Interviewer: The target is the bacterial UPF0336 protein Ndas_5102: MAINPDYLGREYPAPEAYEVTRGKIREFAEAVNDPNPVYTDQASARAAGHPDVVAPPTFPVILGMAGSAQAIADPDLGLDFSRVVHGDQSFRYSRPLHAGDVLSSVTRITAIRALGGNELITLETAAHDADGEHVVTATMMLVARGGEA

The starting nanobody, numbered sequentially, is: QVQLVESGGGLVQAGGSLRLSCAASGFTFSRYSMAWFRRAPGKEREFVAAIAALVDITFYTDSVKGRFTISRDHAKNTVSLQMNSLRPEDTAVYYCAAKKLFFDLFRPEGQDYWGQGTRVTVSA

A model of the two together, with the target as the first chain:
């Protein structure tokens, strides 16, 4: 079933700000098997040019997943969840995430298209710090698989 | 060796409730998204619910939203599915599944590990 293109540009603000903590950074780095000491050791992070421990580059997936859950739950989109998969994600940084950042984010539908019997929704989750400065945008594709009853 | 062991299935009248449980061992529980899938007779496995690794974000297929609740207990390495307001169409074998991190959570092909399943029968 085709997704209504009138929903292009629809926004889903996160209900609460997200605080990036040293504990979550460590937990994430361990889960992805990335032992880089910049995630856990302040001296190592400073030697690499960061003011504090830094989040792994894929860390904003946490925000993108929350935004995708808002879109999937939106009854106006009418997504058939049995046919939806998360596609690959990408990240565009204005600066690295560090422990102590408090992020406000908004997820937006930026593309709706059909390809090869599938329907593709692109979601962008833009995160800003407490000063209102852009930090990172996570882009995620939701793929509604076509075809089978 | 990885094990996912489901329990709590059984026979229940329509409108009733069941709570399924899945005990997980052999992997670092916090690194895995946990999910429930089900297979009705003559059908393929379908996604029911998931709870994502590292965050408590949950996902539900439309036919169970508002009736089923997935939860996890990190101290006991268990994931549970509370099933309320059961309908005959919920009759299926229910499978616990695990997927490292977040990607490809809703397809059976995306899962790394499977339990053997527990049967739920909902009579009219």
């Amino acid at each position: 079933m085709a997704i209504n293109p009138d929903y292009l540009g629809r926004e889903y603000p996160a209900p609460e700000a997200y605080e990036v903590t040293r504990g979550k950074i460590r937990e994430f780095a361990e889960a992805v098997n990335d032992p880089n000491p910049v995630y856990t050791d302040q001296a190592s992070a400073r030697a690499a040019g960061h003011p504090d421990v830094v989040a792994p580059p894929t860390f904003p997936v946490i925000l993108g997943m929350a935004g995708s859950a808002q879109a999937i739950a939106d009854p106006d989109l009418g997504l058939d969840f049995s046919r939806v998969v998360h596609g690959d994600q990408s990240f565009r940084y204005s600066r690295p995430l560090h422990a102590g950042d408090v992020l406000s984010s908004v997820t937006r539908i930026t593309a709706i298209r059909a390809l090869g019997g599938n329907e593709l929704i692109t979601l962008e989750t833009a995160a800003h710090d407490a000063d209102g400065e852009h930090v990172v945008t996570a882009t995620m594709m939701l793929v509604a698989r076509g075809g089978e009853a | 060796q990885v094990q996912l062991v489901e329990s709590g299935g059984g026979l229940v009248q329509a409108g009733g409730s069941l709570r399924l449980s899945c005990a997980a061992s052999g992997f670092t529980f916090s690194r895995y998204s946990m999910a429930w899938f089900r297979r009705a007779p003559g059908k393929e496995r379908e996604f029911v619910a998931a709870i994502a690794a590292l965050v408590d974000i949950t996902f539900y297929t439309d036919s169970v939203k508002g009736r089923f609740t997935i939860s996890r207990d990190h101290a006991k390495n268990t994931v549970s599915l509370q099933m309320n307001s059961l309908r005959p169409e919920d009759t299926a074998v229910y499978y616990c599944a695990a997927k490292k991190l977040f990607f490809d959570l809703f397809r059976p092909e995306g899962q790394d590990y499977w339990g053997q399943g527990t049967r739920v029968t909902v009579s009219a």

All structures and binding outcomes here are computed predictions, and none comes from an assay.

What does L54H/F103S do to the binder?

Designer: In CDR2, L54 rests against the target's helical E27, F28 and A31, and its backbone hydrogen bonds to target K24. In CDR3, F103 touches target V61 and Q89. The mutant is predicted to bind worse and has no reliable pose. Losing hydrophobic surface is a plausible cause, but either change could be responsible.

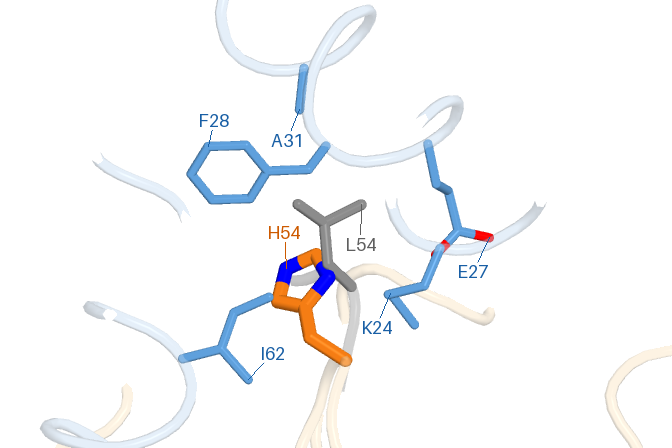
L54H is shown with the old side chain gray, the new one orange, and target K24, E27, F28, A31 and I62 blue. Only one of the repeated predictions is pictured each time, with dashes for its possible hydrogen bonds; a bond that most other predictions lack is treated as absent in the text.

Interviewer: What about V55Y/F103Q?

Designer: Binder V55, in CDR2, touches target I62, and F103 again starts against target V61 and Q89. This pair scores below the parent sequence. Its placement is uncertain, so crowding by tyrosine and loss of the phenylalanine ring both remain possible explanations.

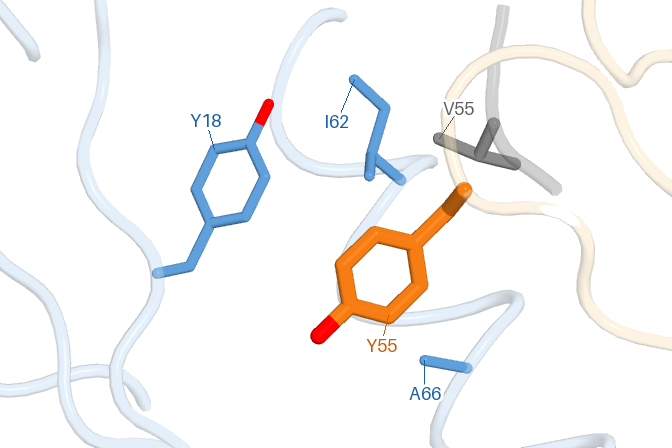
V55Y is shown with target Y18, I62 and A66.

Interviewer: How does L101V fare?

Designer: The binder's CDR3 leucine lies against target A31 and V32. Valine is predicted to impair binding. No dependable pose emerges, but a shorter side chain that branches near the backbone may fit this small hydrophobic patch poorly.

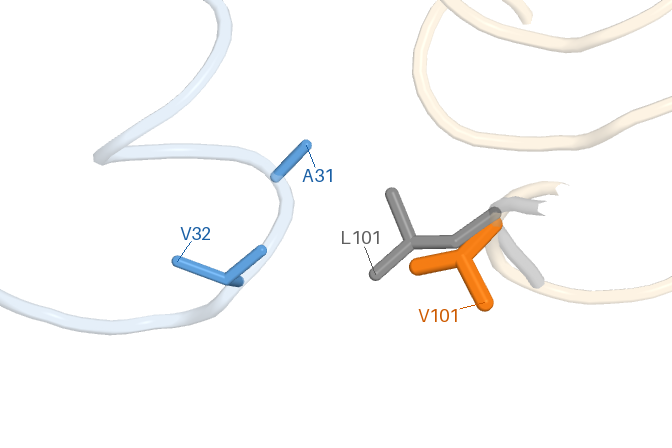
L101V is laid onto the parent's pose beside target A31 and V32.

Interviewer: And F59T, in CDR2?

Designer: Binder F59 sits among target M65, A69, I72, F81 and H86. The mutant underperforms in silico and cannot be placed with confidence. Threonine is probably too small and polar to replace a ring in these largely nonpolar surroundings.

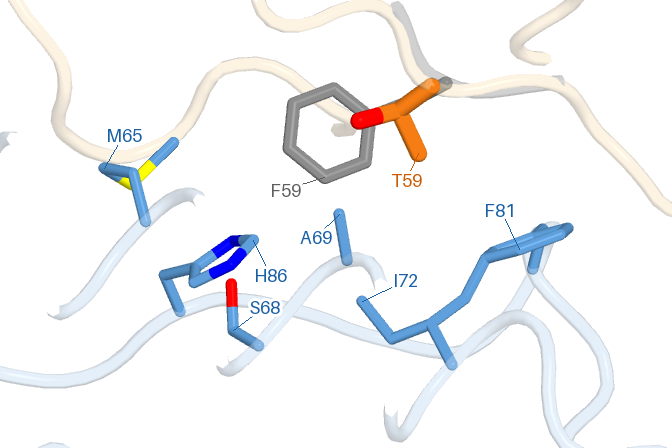
F59T is shown with target M65, S68, A69, I72, F81 and H86.

Interviewer: What happens with L101M?

Designer: This again replaces the leucine touching target A31 and V32. Predicted binding is about the same, so the parent sequence stays. Methionine only grazes V32, and binder L54 loses contact with target E27. A flexible hydrophobic chain seems tolerable here without adding anything.

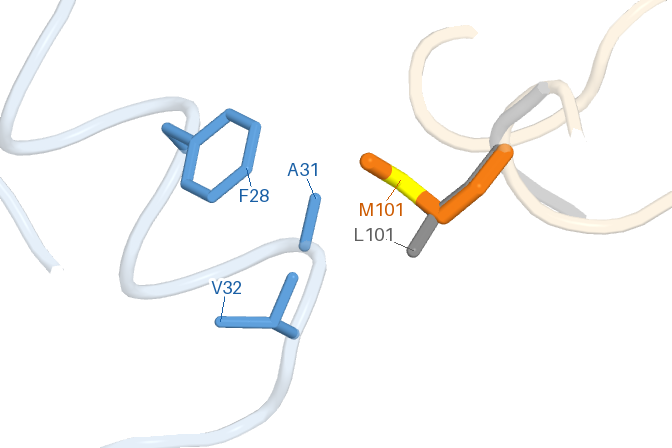
L101M is shown near target F28, A31 and V32.

Interviewer: What does I57V/R107Q do?

Designer: Binder I57, in CDR2, touches target M65 and A66. Binder R107, in CDR3, lies against target V85 and near target R145, another positive charge. The mutant is predicted to bind better and becomes the parent sequence. V57 keeps the A66 contact, while Q107 keeps V85 and hydrogen bonds to R145. Binder L101 loses target V32. Exchanging repulsion for a hydrogen bond is an appealing explanation, though neither change is tested alone.

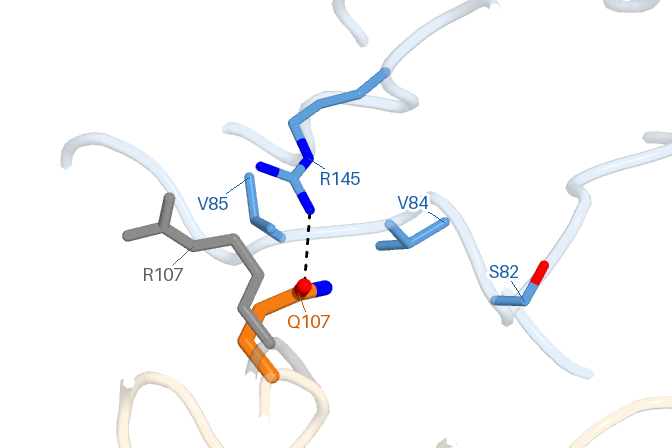
R107Q is shown with target S82, V84, V85 and R145.

Interviewer: How about L54Q?

Designer: The leucine covers target E27, F28 and A31, with its backbone bonded to target K24. Glutamine scores far below the parent sequence and leaves no trustworthy pose. It could make the same backbone bond, so the loss probably comes from putting a polar amide where a nonpolar side chain fits.

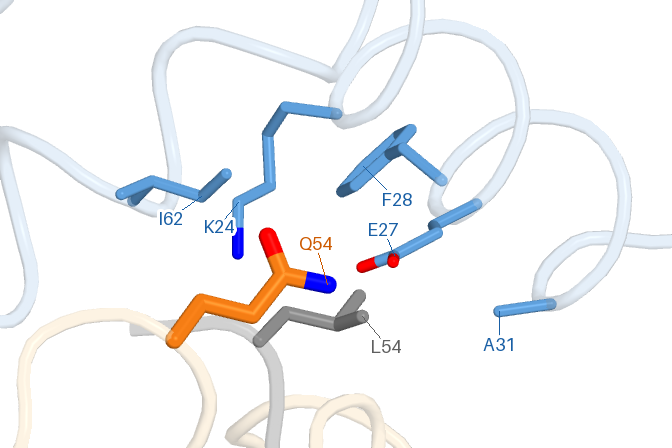
L54Q is shown among target K24, E27, F28, A31 and I62.

Interviewer: And L101I?

Designer: In this parent, binder L101 touches target A31. Isoleucine is predicted to bind worse, with an unresolved pose. Valine and isoleucine both branch at the beta carbon, whereas leucine and the tolerated methionine do not, which suggests that shape matters as well as hydrophobicity.

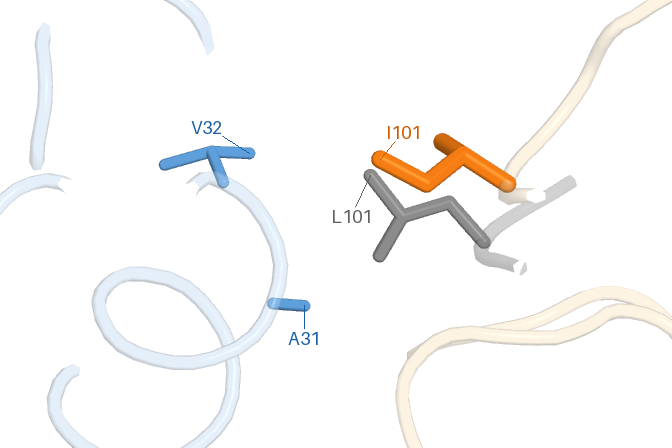
L101I is shown beside target A31 and V32.

Interviewer: What comes of F103L?

Designer: Binder F103 now lies against H86 and Q89 in a target strand. The change is predicted to impair binding. Leucine retains only H86, and the contacts of binder L54 with target E27 and binder F102 with target F28 disappear. The broad ring probably covers this surface better than leucine can.

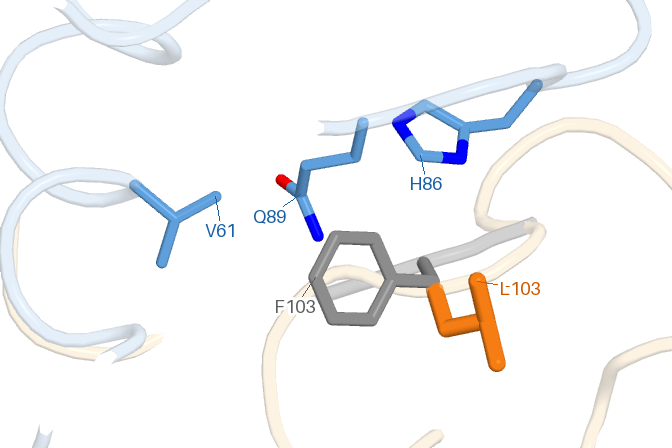
F103L is shown with target V61, H86 and Q89.

Interviewer: What about Q107D?

Designer: Binder Q107 touches target V85 and hydrogen bonds to target R145. Aspartate underperforms the parent sequence in silico. Although its charge is opposite to arginine's, it makes no lasting contact with the target. It may be too short to reach, and costly to draw out of water.

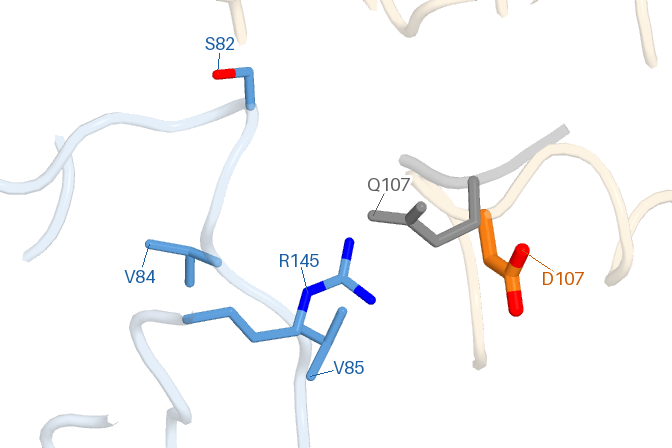
Q107D is shown near target S82, V84, V85 and R145.

Interviewer: How does K100Y/F103H fare?

Designer: Binder K100, in CDR3, just brushes target A31 and N33, while F103 meets target H86 and Q89. The pair is predicted to bind worse. Y100 only skims A31, and H103 makes glancing contact with target D88. Binder L54, L101 and F102 also lose target E27, A31 and F28, respectively. This fits a preference for phenylalanine at 103, although tyrosine may share the blame.

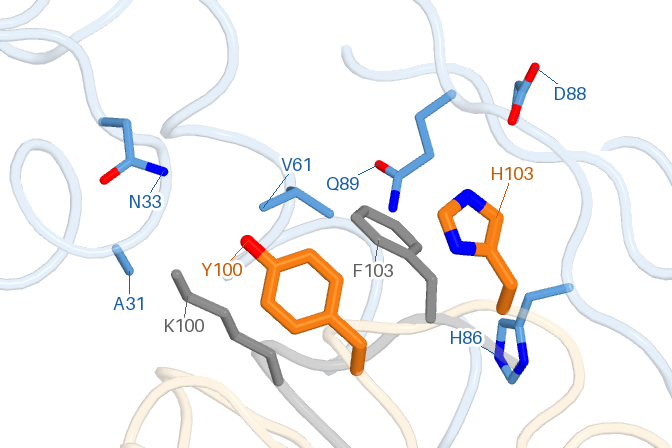
K100Y/F103H is shown with target A31, N33, V61, H86, D88 and Q89.

Interviewer: And F106G?

Designer: This CDR3 phenylalanine rests on target F81 and V84. The mutant scores far above the parent sequence and takes its place. Glycine itself hardly reaches target F81 and S82. Elsewhere, binder F47 gains target S82, binder F103 gains target M65 and binder D104 gains target V85, while binder F102 loses target F28. Removing the ring, or freeing the backbone, may let the neighbors settle closer. A side chain can touch the target and still be a poor choice for its loop.

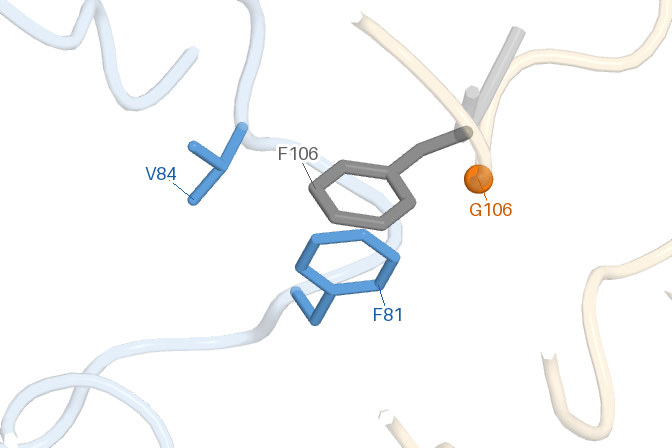
F106G is shown beside target F81 and V84.

Interviewer: What does R31S do?

Designer: Binder R31, in CDR1, touches target E30 and A31 and forms a salt bridge with E30. Serine is predicted to improve binding and is carried forward. It keeps the A31 contact, while binder T28 now hydrogen bonds to E30. Binder K100 and L101 gain target A31 and V32, respectively, though binder V55 loses a contact with target M65. The smaller residue may allow a closer fit to this helix that outweighs the salt bridge.

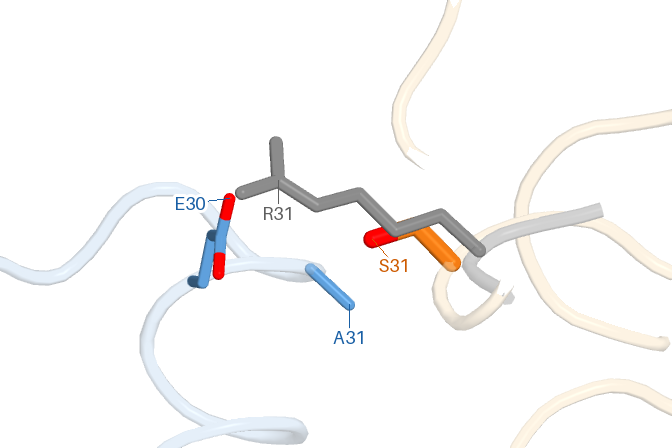
Binder R31S is shown with target E30 and A31.

Interviewer: What happens with K100H/Q107I?

Designer: Binder K100 lies against target A31. Binder Q107 touches target V85 and hydrogen bonds to target R145 and the backbone of target S82. The mutant scores about level with the parent sequence, which is retained. H100 hydrogen bonds to the A31 backbone, I107 keeps only V85, and binder T28 loses its bond to target E30. Binder D62 is also no longer near the like-charged target D80, so gains and losses may cancel.

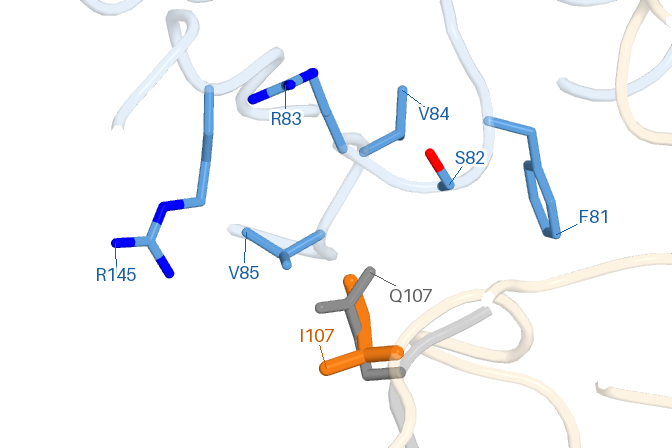
Q107I is shown with target F81, S82, R83, V84, V85 and R145.

Interviewer: How about T28L/L54Y?

Designer: Binder T28, in CDR1, hydrogen bonds to target E30. Binder L54 now touches target E27, F28 and I62 and keeps its backbone bond to target K24. This mutant is predicted to bind far worse. L28 scarcely reaches E30, and Y54 meets K24, F28 and I62 without the backbone bond. Binder S30 gains a hydrogen bond to E27 and binder F102 reaches I62, but binder S31, L101 and F103 lose target A31, V32 and M65, respectively. Tyrosine's bulk may shift the interface, though its effect cannot be separated from the loss of threonine.

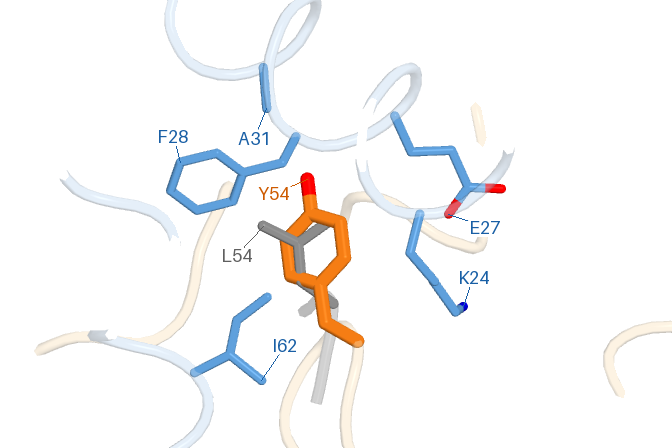
L54Y is shown among target K24, E27, F28, A31 and I62.

Interviewer: And Q111L?

Designer: Binder Q111, in CDR3, has no persistent contact with the target. Predicted binding is essentially unchanged, and the change is not kept. Leucine makes no stable contact either, which probably explains the result. Binder D62 moves away from target D80 with no evident benefit.

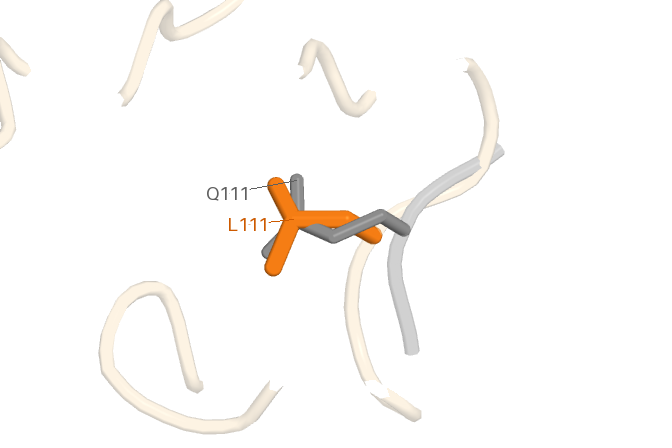
Q111L is shown with no target residue close enough to draw.

Interviewer: Which design comes out best overall?

Designer: The one carrying R31S/I57V/F106G/R107Q, which is predicted to bind far better than the start and has a confidently modelled interface: QVQLVESGGGLVQAGGSLRLSCAASGFTFSSYSMAWFRRAPGKEREFVAAIAALVDVTFYTDSVKGRFTISRDHAKNTVSLQMNSLRPEDTAVYYCAAKKLFFDLGQPEGQDYWGQGTRVTVSA

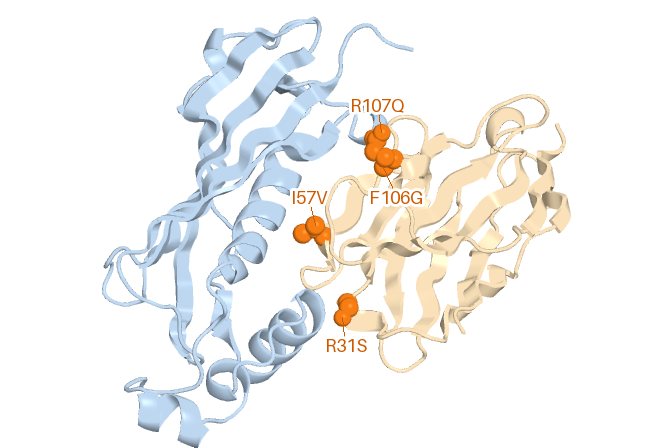
The final complex is shown with the target pale blue, the binder pale orange and the changed side chains as orange spheres.

Interviewer: What does this target want from a binder?

Designer: The predictions favor a hydrophobic center. That means leucine at binder 54 against target F28 and I62, phenylalanine at 59 against target M65, A69 and F81, and phenylalanine at 103 against target V61, M65, H86, Q89 and M140. At binder 101, leucine suits target A31 and V32, with methionine tolerated. Binder F47, F102, D104 and L105 also make contacts, though their importance is untested.

Around that center, they favor a small serine at binder 31 and glycine at 106. Glutamine at 107 offers a neutral hydrogen bond partner to target R145 and is favored together with valine at 57, although isoleucine at 107 is tolerated alongside K100H.

They disfavor glutamine at binder 54, threonine at 59, beta-branched residues at 101, leucine at 103 and aspartate at 107. Histidine or tyrosine at 54, polar residues at 103 and arginine at 107 also look unfavorable, but that evidence comes only from paired changes.